# Side-chain substitutions in a minibinder against a Longimicrobium OmpH family protein

A phenylalanine on one of the target's helices lay at the heart of the modelled site, surrounded by aromatic side chains of the binder. The target was an OmpH family outer membrane protein from Longimicrobium, possibly a single domain, and the binder was a three-helix design of 65 residues.

Target sequence: MGSVRAAALAVCLVALPAYAQVRPMSTAVPAPSAPGATAGAAARGWYTELQRISVRLQRVHEAALENPALRARRDALMRAIKDGMDEADPELRTIAARAERIPAEVEAARRQGDAQRLRSLDRELAQIQARFINVEQGVLRQESVARQLRAYEELLRRQMIAIEPMTESLLARGTDLRRLIEASVSPAQRE

Starting binder: LSFFLFLLQSKEGNKAFLKFLKDFAEFLEENDDDDDDTPEFFRKLQKNLINKAFSEFVKFYRSSS

Predicted structure:
Amino acid sequence: MGSVRAAALAVCLVALPAYAQVRPMSTAVPAPSAPGATAGAAARGWYTELQRISVRLQRVHEAALENPALRARRDALMRAIKDGMDEADPELRTIAARAERIPAEVEAARRQGDAQRLRSLDRELAQIQARFINVEQGVLRQESVARQLRAYEELLRRQMIAIEPMTESLLARGTDLRRLIEASVSPAQRE
Amino acid sequence: LSFFLFLLQSKEGNKAFLKFLKDFAEFLEENDDDDDDTPEFFRKLQKNLINKAFSEFVKFYRSSS
């Protein structure tokens, strides 16, 4: 499936998708114009606004997590996910140890100008990432874990709204901006 | 999704995401909007962000041993 690609794009804009469990009304956001028109100038505006929204939402998110009960729920959820992953793929512990060494090896290869080793390390890291993502997605599909995640996200959203009443509108706008930016940088858009 | 959830909940992950947004905005101010290099630069920054987020996740995964 396209899980690895979807995860890669979502990581770019990760601060906003998790909060956007509410369906935004902004399906009316216009599609980008024909390629090469004003796409670049519009993208800079969208990107600048997304940055401002993200900083504001991240500050609110950090303030929400000053609540110890919310942190305890987050920690319990993360442990449930890790335990599920360990059970599903026992080799992940060994592979995680390898993944932890790769950044130092990349740095060394960069200093040595060893382009072939850099490409080999990049492929290895991508393979490890895909394996982790695939196992994690399987765990997140388990009903008990999915329920815990949804309950946590709802509690987090309520805490953020209590701190910043504009939270939902900021999340909706951020989701719209993410979609516009993703459309403007898609390889299919550049044909 | 936990990959992204972990990123949202660590100060290091938040910092990396904000740096990604800043770096791309600066690139756009320094270069023409329709430059052929823009999609390549964006994908390079995405990859760096993904790698940093994964590195933080691996630290978490191993610290719970």
């Amino acid at each position: 499936m396209g899980s690895v690609r979807a995860a890669a794009l979502a990581v770019c804009l990760v601060a906003l998708p998790a909060y956007a469990q509410v369906r935004p009304m902004s399906t009316a956001v216009p599609a980008p114009s024909a390629p090469g028109a004003t796409a670049g100038a519009a993208a800079r505006g969208w990107y600048t606004e997304l940055q401002r929204i993200s900083v504001r939402l991240q500050r609110v998110h950090e303030a929400a997590l000053e609540n110890p009960a919310l942190r305890a729920r987050r920690d319990a959820l993360m442990r449930a996910i890790k335990d599920g992953m360990d059970e599903a793929d026992p080799e992940l512990r060994t592979i995680a140890a390898r993944a932890e060494r790769i950044p130092a090896e990349v740095e060394a290869a960069r200093r040595q100008g060893d382009a072939q080793r850099l490409r080999s390390l990049d492929r290895e890291l991508a393979q490890i990432q895909a394996r982790f993502i695939n196992v994690e997605q399987g765990v997140l599909r388990q009903e008990s874990v999915a329920r815990q995640l949804r309950a946590y996200e709802e509690l987090l959203r309520r805490q953020m709204i209590a701190i910043e009443p504009m939270t939902e509108s900021l999340l909706a706008r951020g989701t719209d901006l993410r979609r516009l930016i993703e459309a403007s940088v898609s390889p299919a858009q550049r044909e | 999704l936990s990959f992204f959830l972990f990123l949202l909940q660590s100060k290091e992950g938040n910092k990396a995401f904000l740096k990604f947004l800043k770096d791309f905005a600066e690139f756009l101010e320094e270069n023409d909007d329709d430059d052929d290099d823009t999609p390549e630069f964006f994908r390079k920054l995405q990859k760096n962000l993904i790698n940093k987020a994964f590195s933080e996740f691996v630290k978490f995964y191993r610290s719970s041993s």

All structures, and all gains, losses and neutral effects, were computed rather than measured. Each mutant was compared with the parent, the best design up to that point.

## 1. L21I/Y61L

For the L21I/Y61L mutant, predicted affinity declined. The binder's Tyr61 had hydrogen-bonded to target Asp86 and packed against Lys82, Met85, Leu92, Arg93 and Phe132. Leucine, shorter and without a hydroxyl, lost Asp86, Leu92 and Arg93. On the second helix, Ile21 kept target Gln51 but lost Tyr47. Either substitution could have been responsible.

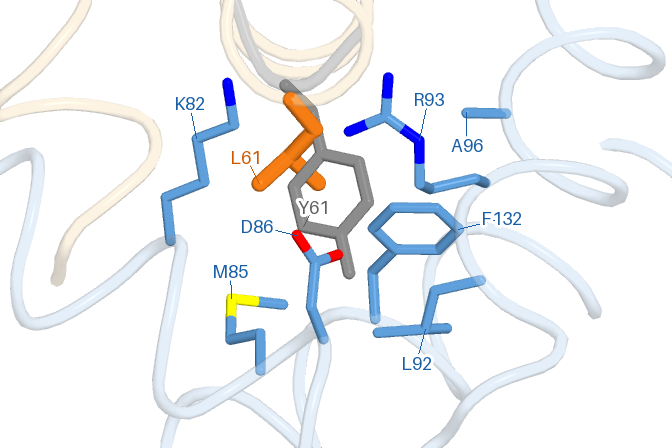
Y61L near target Asp86, Arg93 and Phe132, with the old side chain gray, the new one orange and target residues blue. The close-ups each come from a single predicted structure, whose polar contacts are dashed; the discussion ignores those that don't recur across predictions.

## 2. L18M/F54Y

With L18M/F54Y, the target was predicted to find the binder an unchanged partner. Met18 covered target Val55 and Gln58, as leucine had. Tyr54 stayed against target Leu125, Gln129 and Phe132, exchanging Ile128 for Ala99. Both sites apparently accepted a side chain of similar character.

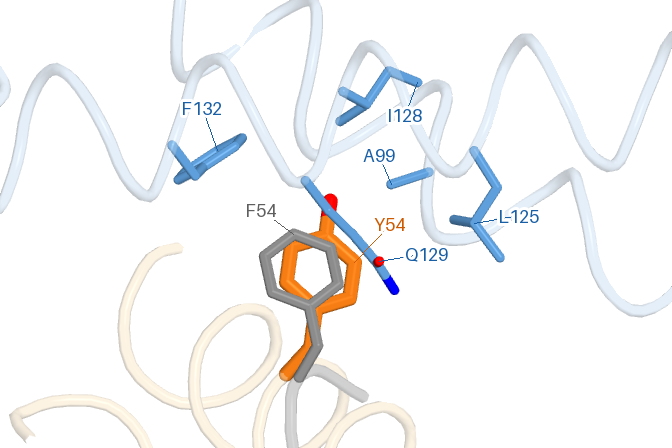
F54Y among target Ala99, Leu125, Ile128, Gln129 and Phe132.

## 3. F42L/K47H

Relative to the parent, computed binding persisted unchanged in F42L/K47H. Leu42 gave up the phenylalanine's packing on target Val185 and only grazed Tyr47. The salt bridge from binder Lys47 to target Asp122 became a histidine hydrogen bond, suggesting that a full positive charge was dispensable there.

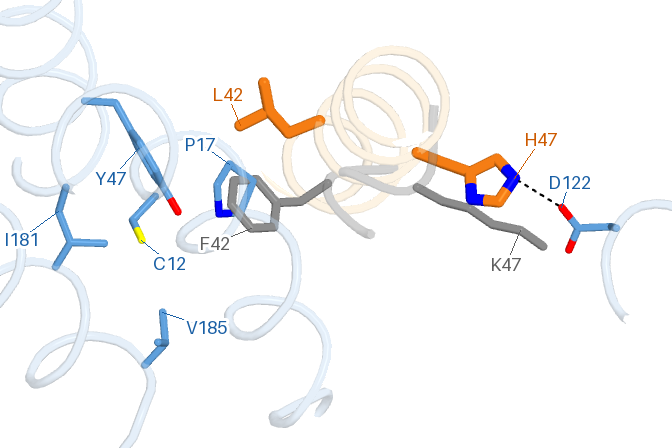
F42L/K47H with target Tyr47, Asp122, Ile181 and Val185.

## 4. L28V/S64W

L28V/S64W moved predicted binding in neither direction. Val28 retained the leucine's contact with target Arg44. Near the binder's C-terminus, serine had touched target Lys82, whereas tryptophan also reached Asp75 and Arg79. Binder Phe60 lost Lys82, however, which may have offset the added surface.

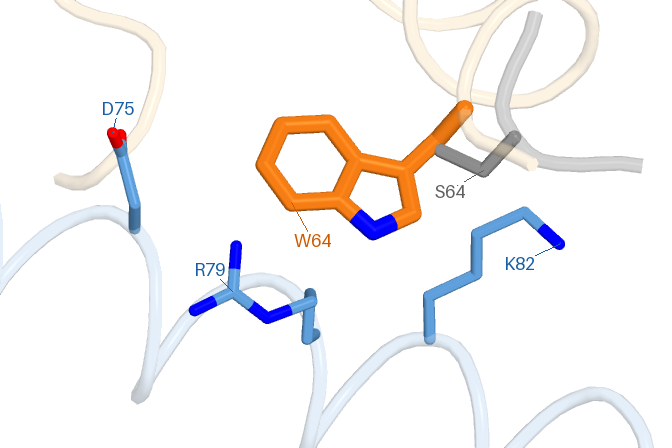
S64W beside target Asp75, Arg79 and Lys82.

## 5. L7F/K59S

L7F/K59S held steady against the parent in modelled binding. Neither leucine nor phenylalanine at binder position 7 touched the target consistently, and both lysine and serine at position 59 merely brushed target Glu100. Such peripheral positions probably had little to gain or lose.

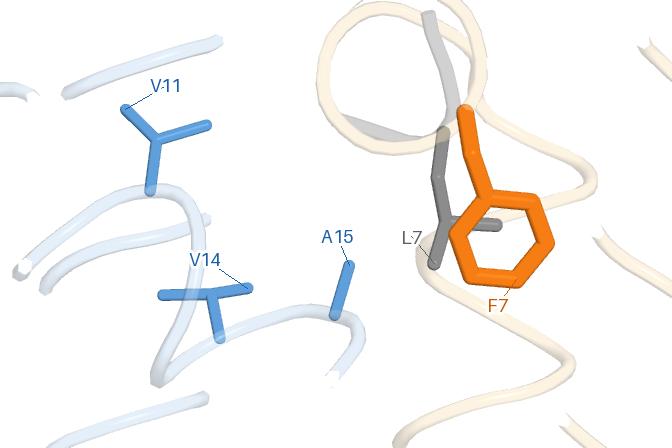
L7F near target Val11, Val14 and Ala15.

## 6. R62L/S64F

For R62L/S64F, predicted affinity improved, and this mutant became the parent. Leu62 surrendered the arginine's salt bridge to target Glu100 and its contact with Ala97, but still packed on Ala96 and Glu100. It also gained packing and a backbone hydrogen bond with target Arg93. Phe64 extended the serine's contact with target Lys82 to Met78 and Arg79.

Lysine and arginine have long aliphatic stems, so nonpolar packing on this charged surface plausibly outweighed the lost ion pair. The pose shifted too, and neither substitution could be credited alone.

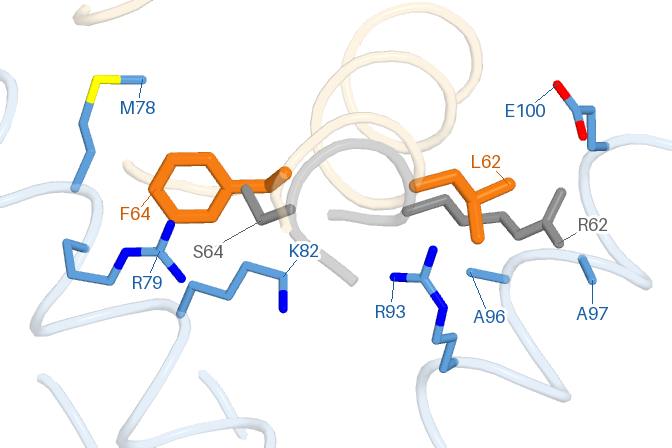
R62L/S64F with target Met78, Arg79, Lys82, Arg93, Ala96 and Glu100.

## 7. L28V/P39S

L28V/P39S was expected to bind about as tightly as the new parent. Val28 kept target Arg44 and Tyr47, but lost Ala43 and a backbone hydrogen bond to Arg44. Ser39 replaced the proline's packing on target Arg190 with a hydrogen bond to the Val185 backbone. Valine at position 28 had thus been tolerated in two backgrounds.

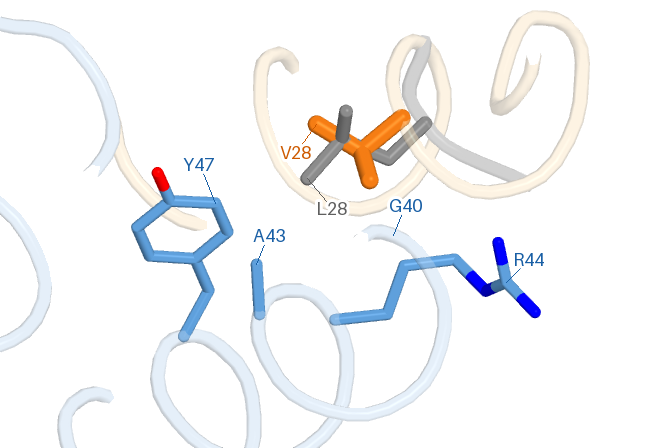
L28V beside target Ala43, Arg44 and Tyr47.

## 8. I50K/N51S

Compared with the parent, computed binding deteriorated in I50K/N51S. Binder Ile50 had rested on target Ala10, in a nonpolar stretch poorly suited to a charge, and lysine left it, only skimming Gln129. Binder Asn51 had packed on target Leu125 and hydrogen-bonded to Gln129, whereas serine seemed too short to do either. Both losses may have contributed.

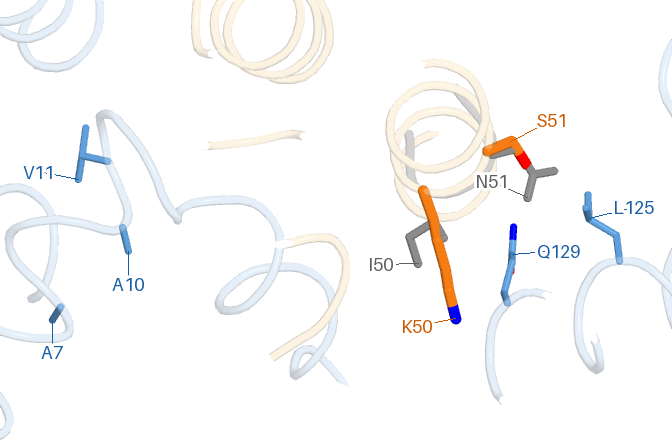
I50K/N51S with target Ala10, Val11, Leu125 and Gln129.

## 9. L28I/F64I

L28I/F64I pushed predicted binding downward. Ile28 kept only its packing on target Arg44, losing Ala43, Tyr47 and the backbone hydrogen bond. Ile64 retained target Lys82 but no longer reached Met78 or Arg79. Since the similarly branched valine had been tolerated at position 28, losing the ring at position 64 was the likelier cause, though this was not isolated.

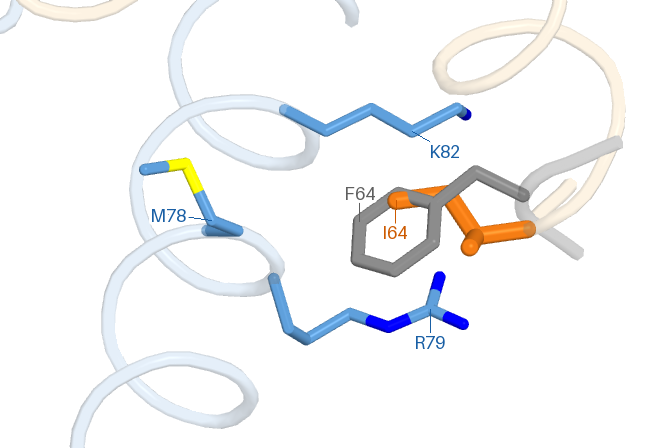
F64I beside target Met78, Arg79 and Lys82.

## 10. F24M/A25I

F24M/A25I improved on the parent in modelled binding and replaced it. Met24 packed on target Tyr47, as phenylalanine had. Ala25 had scarcely reached that ring, whereas Ile25 packed on both it and target Thr48. In the shifted pose, binder Leu18, Glu29 and Pro39 gained target Gln58, Arg44 and Val185, respectively, while binder Leu21 left Tyr47. A flexible methionine beside a larger neighbour may have seated the second helix more closely, although their contributions were not separated.

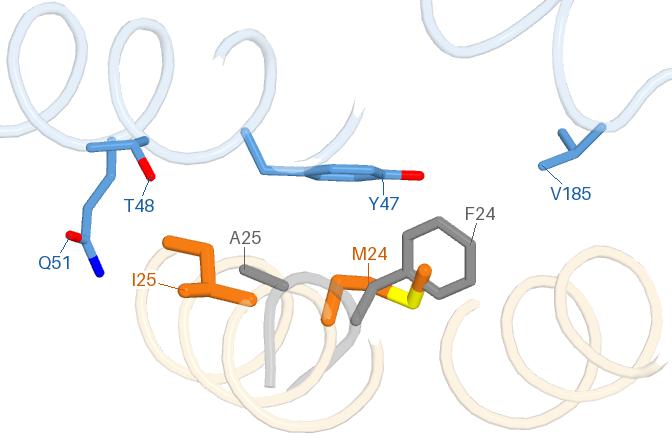
F24M/A25I with target Tyr47, Thr48 and Gln51.

## 11. F20D/L21K

For F20D/L21K, predicted affinity declined sharply. Binder Phe20 had only grazed target Tyr47, but Leu21 had packed on Leu50 and Gln51. Neither charged replacement held a lasting contact. The pose moved, and the binder's N-terminal region lost packing on target Leu77, Glu136 and Leu149. The cost of desolvating charges on this hydrophobic binder face was a plausible explanation.

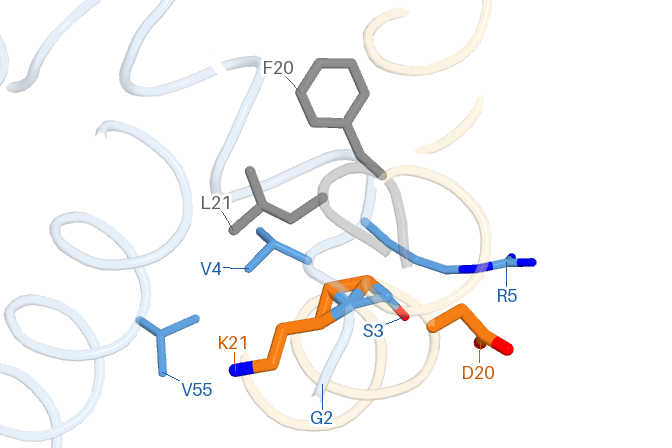
F20D/L21K near target Ser3, Val4, Arg5 and Val55, with the old binder superimposed on the new pose.

## 12. F17Y/F42A

With F17Y/F42A, the target was predicted to find the binder a looser partner. Tyr17 kept target Ala15 but traded Cys12 and Ser54 for Pro17. Binder Phe42, by then packed against target Tyr47, Ile181 and Val185, became an alanine with no persistent contact. Leucine had been tolerated there in an earlier parent, so some nonpolar bulk may have sufficed, although the hydroxyl added at position 17 could equally have been costly.

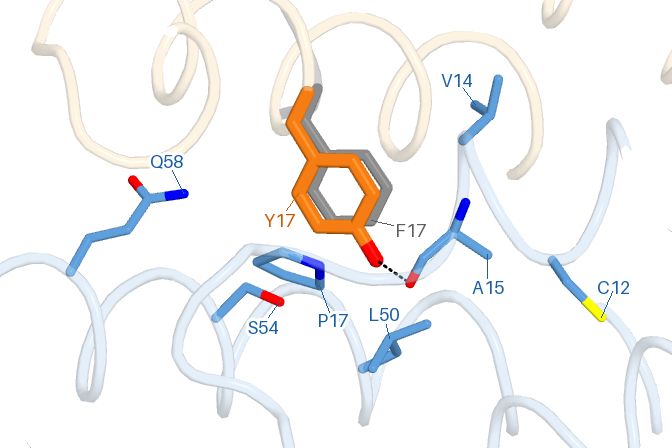
F17Y among target Cys12, Ala15, Pro17 and Ser54.

## 13. Q9N/P39N

Computed binding remained level with the parent in Q9N/P39N. Binder Gln9 had packed on target Pro17 and His61, while the shorter asparagine only brushed Ala15 and His61. Asn39 preserved the proline's contact with target Val185. Binder Arg43 approached the like-charged target Arg5, with no evident net penalty.

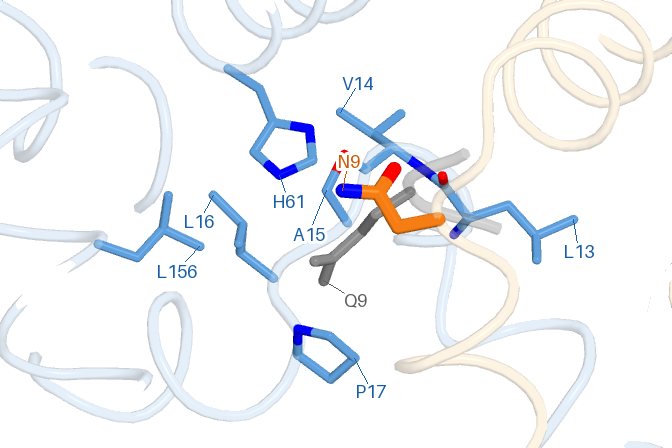
Q9N near target Ala15, Pro17 and His61.

## 14. F20Y/N51S

F20Y/N51S drove predicted binding steeply downward. Tyr20, like phenylalanine, made only glancing contact with target Tyr47. Ser51 again lost the asparagine's hydrogen bond to target Gln129 and its packing on Leu125. As the pose shifted, binder Pro39 left target Val185 and binder Phe42 left Tyr47. The recurrence of N51S in weakened mutants implicated it, but the local contacts did not explain so large a fall.

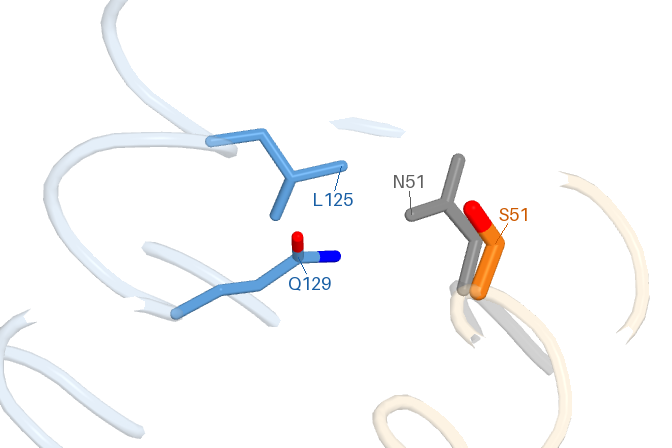
N51S beside target Leu125 and Gln129.

## 15. Q9L/I25E

Q9L/I25E held steady against the parent in modelled binding. Leu9 exchanged target Pro17 and His61 for Arg74. Glu25 lost the isoleucine's contact with target Tyr47, but packed on Thr48 and hydrogen-bonded to Thr48 and Gln51. Those bonds may have compensated, suggesting that position 25 did not have to be hydrophobic.

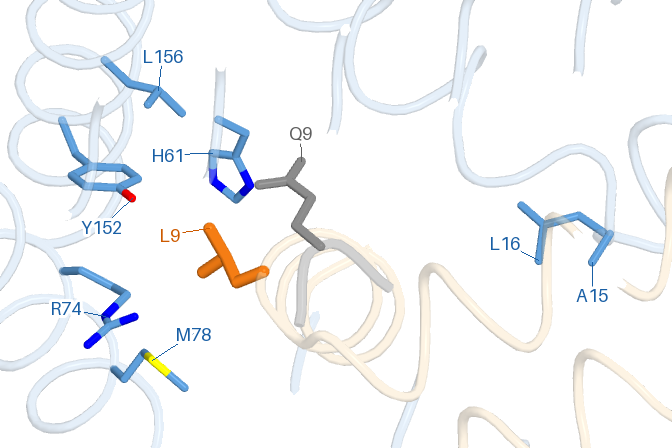
Q9L near target His61, Arg74 and Met78.

## What the target wants from a binder

The best design was mutant 10, carrying F24M/A25I/R62L/S64F. It was predicted to bind far better than the starting design, with a confidently modelled interface.

Final binder: LSFFLFLLQSKEGNKAFLKFLKDMIEFLEENDDDDDDTPEFFRKLQKNLINKAFSEFVKFYLSFS

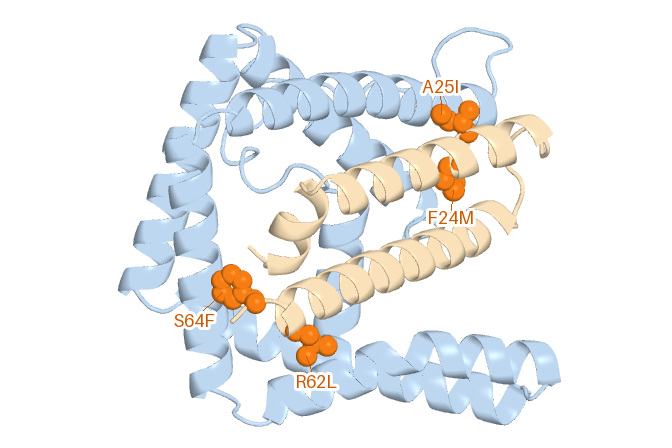
The final complex, with the target pale blue, the binder pale orange and the side chains changed from the start as orange spheres.

Because substitutions came in pairs, individual preferences remained inferences. On the third helix, the predictions favored an aromatic residue at binder position 54 against target Leu125 and Phe132, Tyr61 reaching target Asp86, and Asn51 bonding to target Gln129. They also favored nonpolar bulk at binder positions 42 and 50, and Leu62 paired with Phe64 along target Arg93, Ala96, Arg79 and Lys82.

On the second helix, the predictions favored Phe17, Phe20 and Leu21, together with Met24 and a side chain at position 25 large enough to reach target Thr48. Binder positions 7, 9, 18, 39 and 59 accepted the alternatives tried, and the salt bridges from positions 47 and 62 appeared dispensable.

The predictions argued against charges at binder positions 20, 21 and 50, and against shortening the side chains at 42 to alanine, 51 to serine, 61 to leucine or 64 to isoleucine. Overall, they favored broad nonpolar packing around target Tyr47 and Phe132, with hydrogen bonds to Asp86 and Gln129 preserved.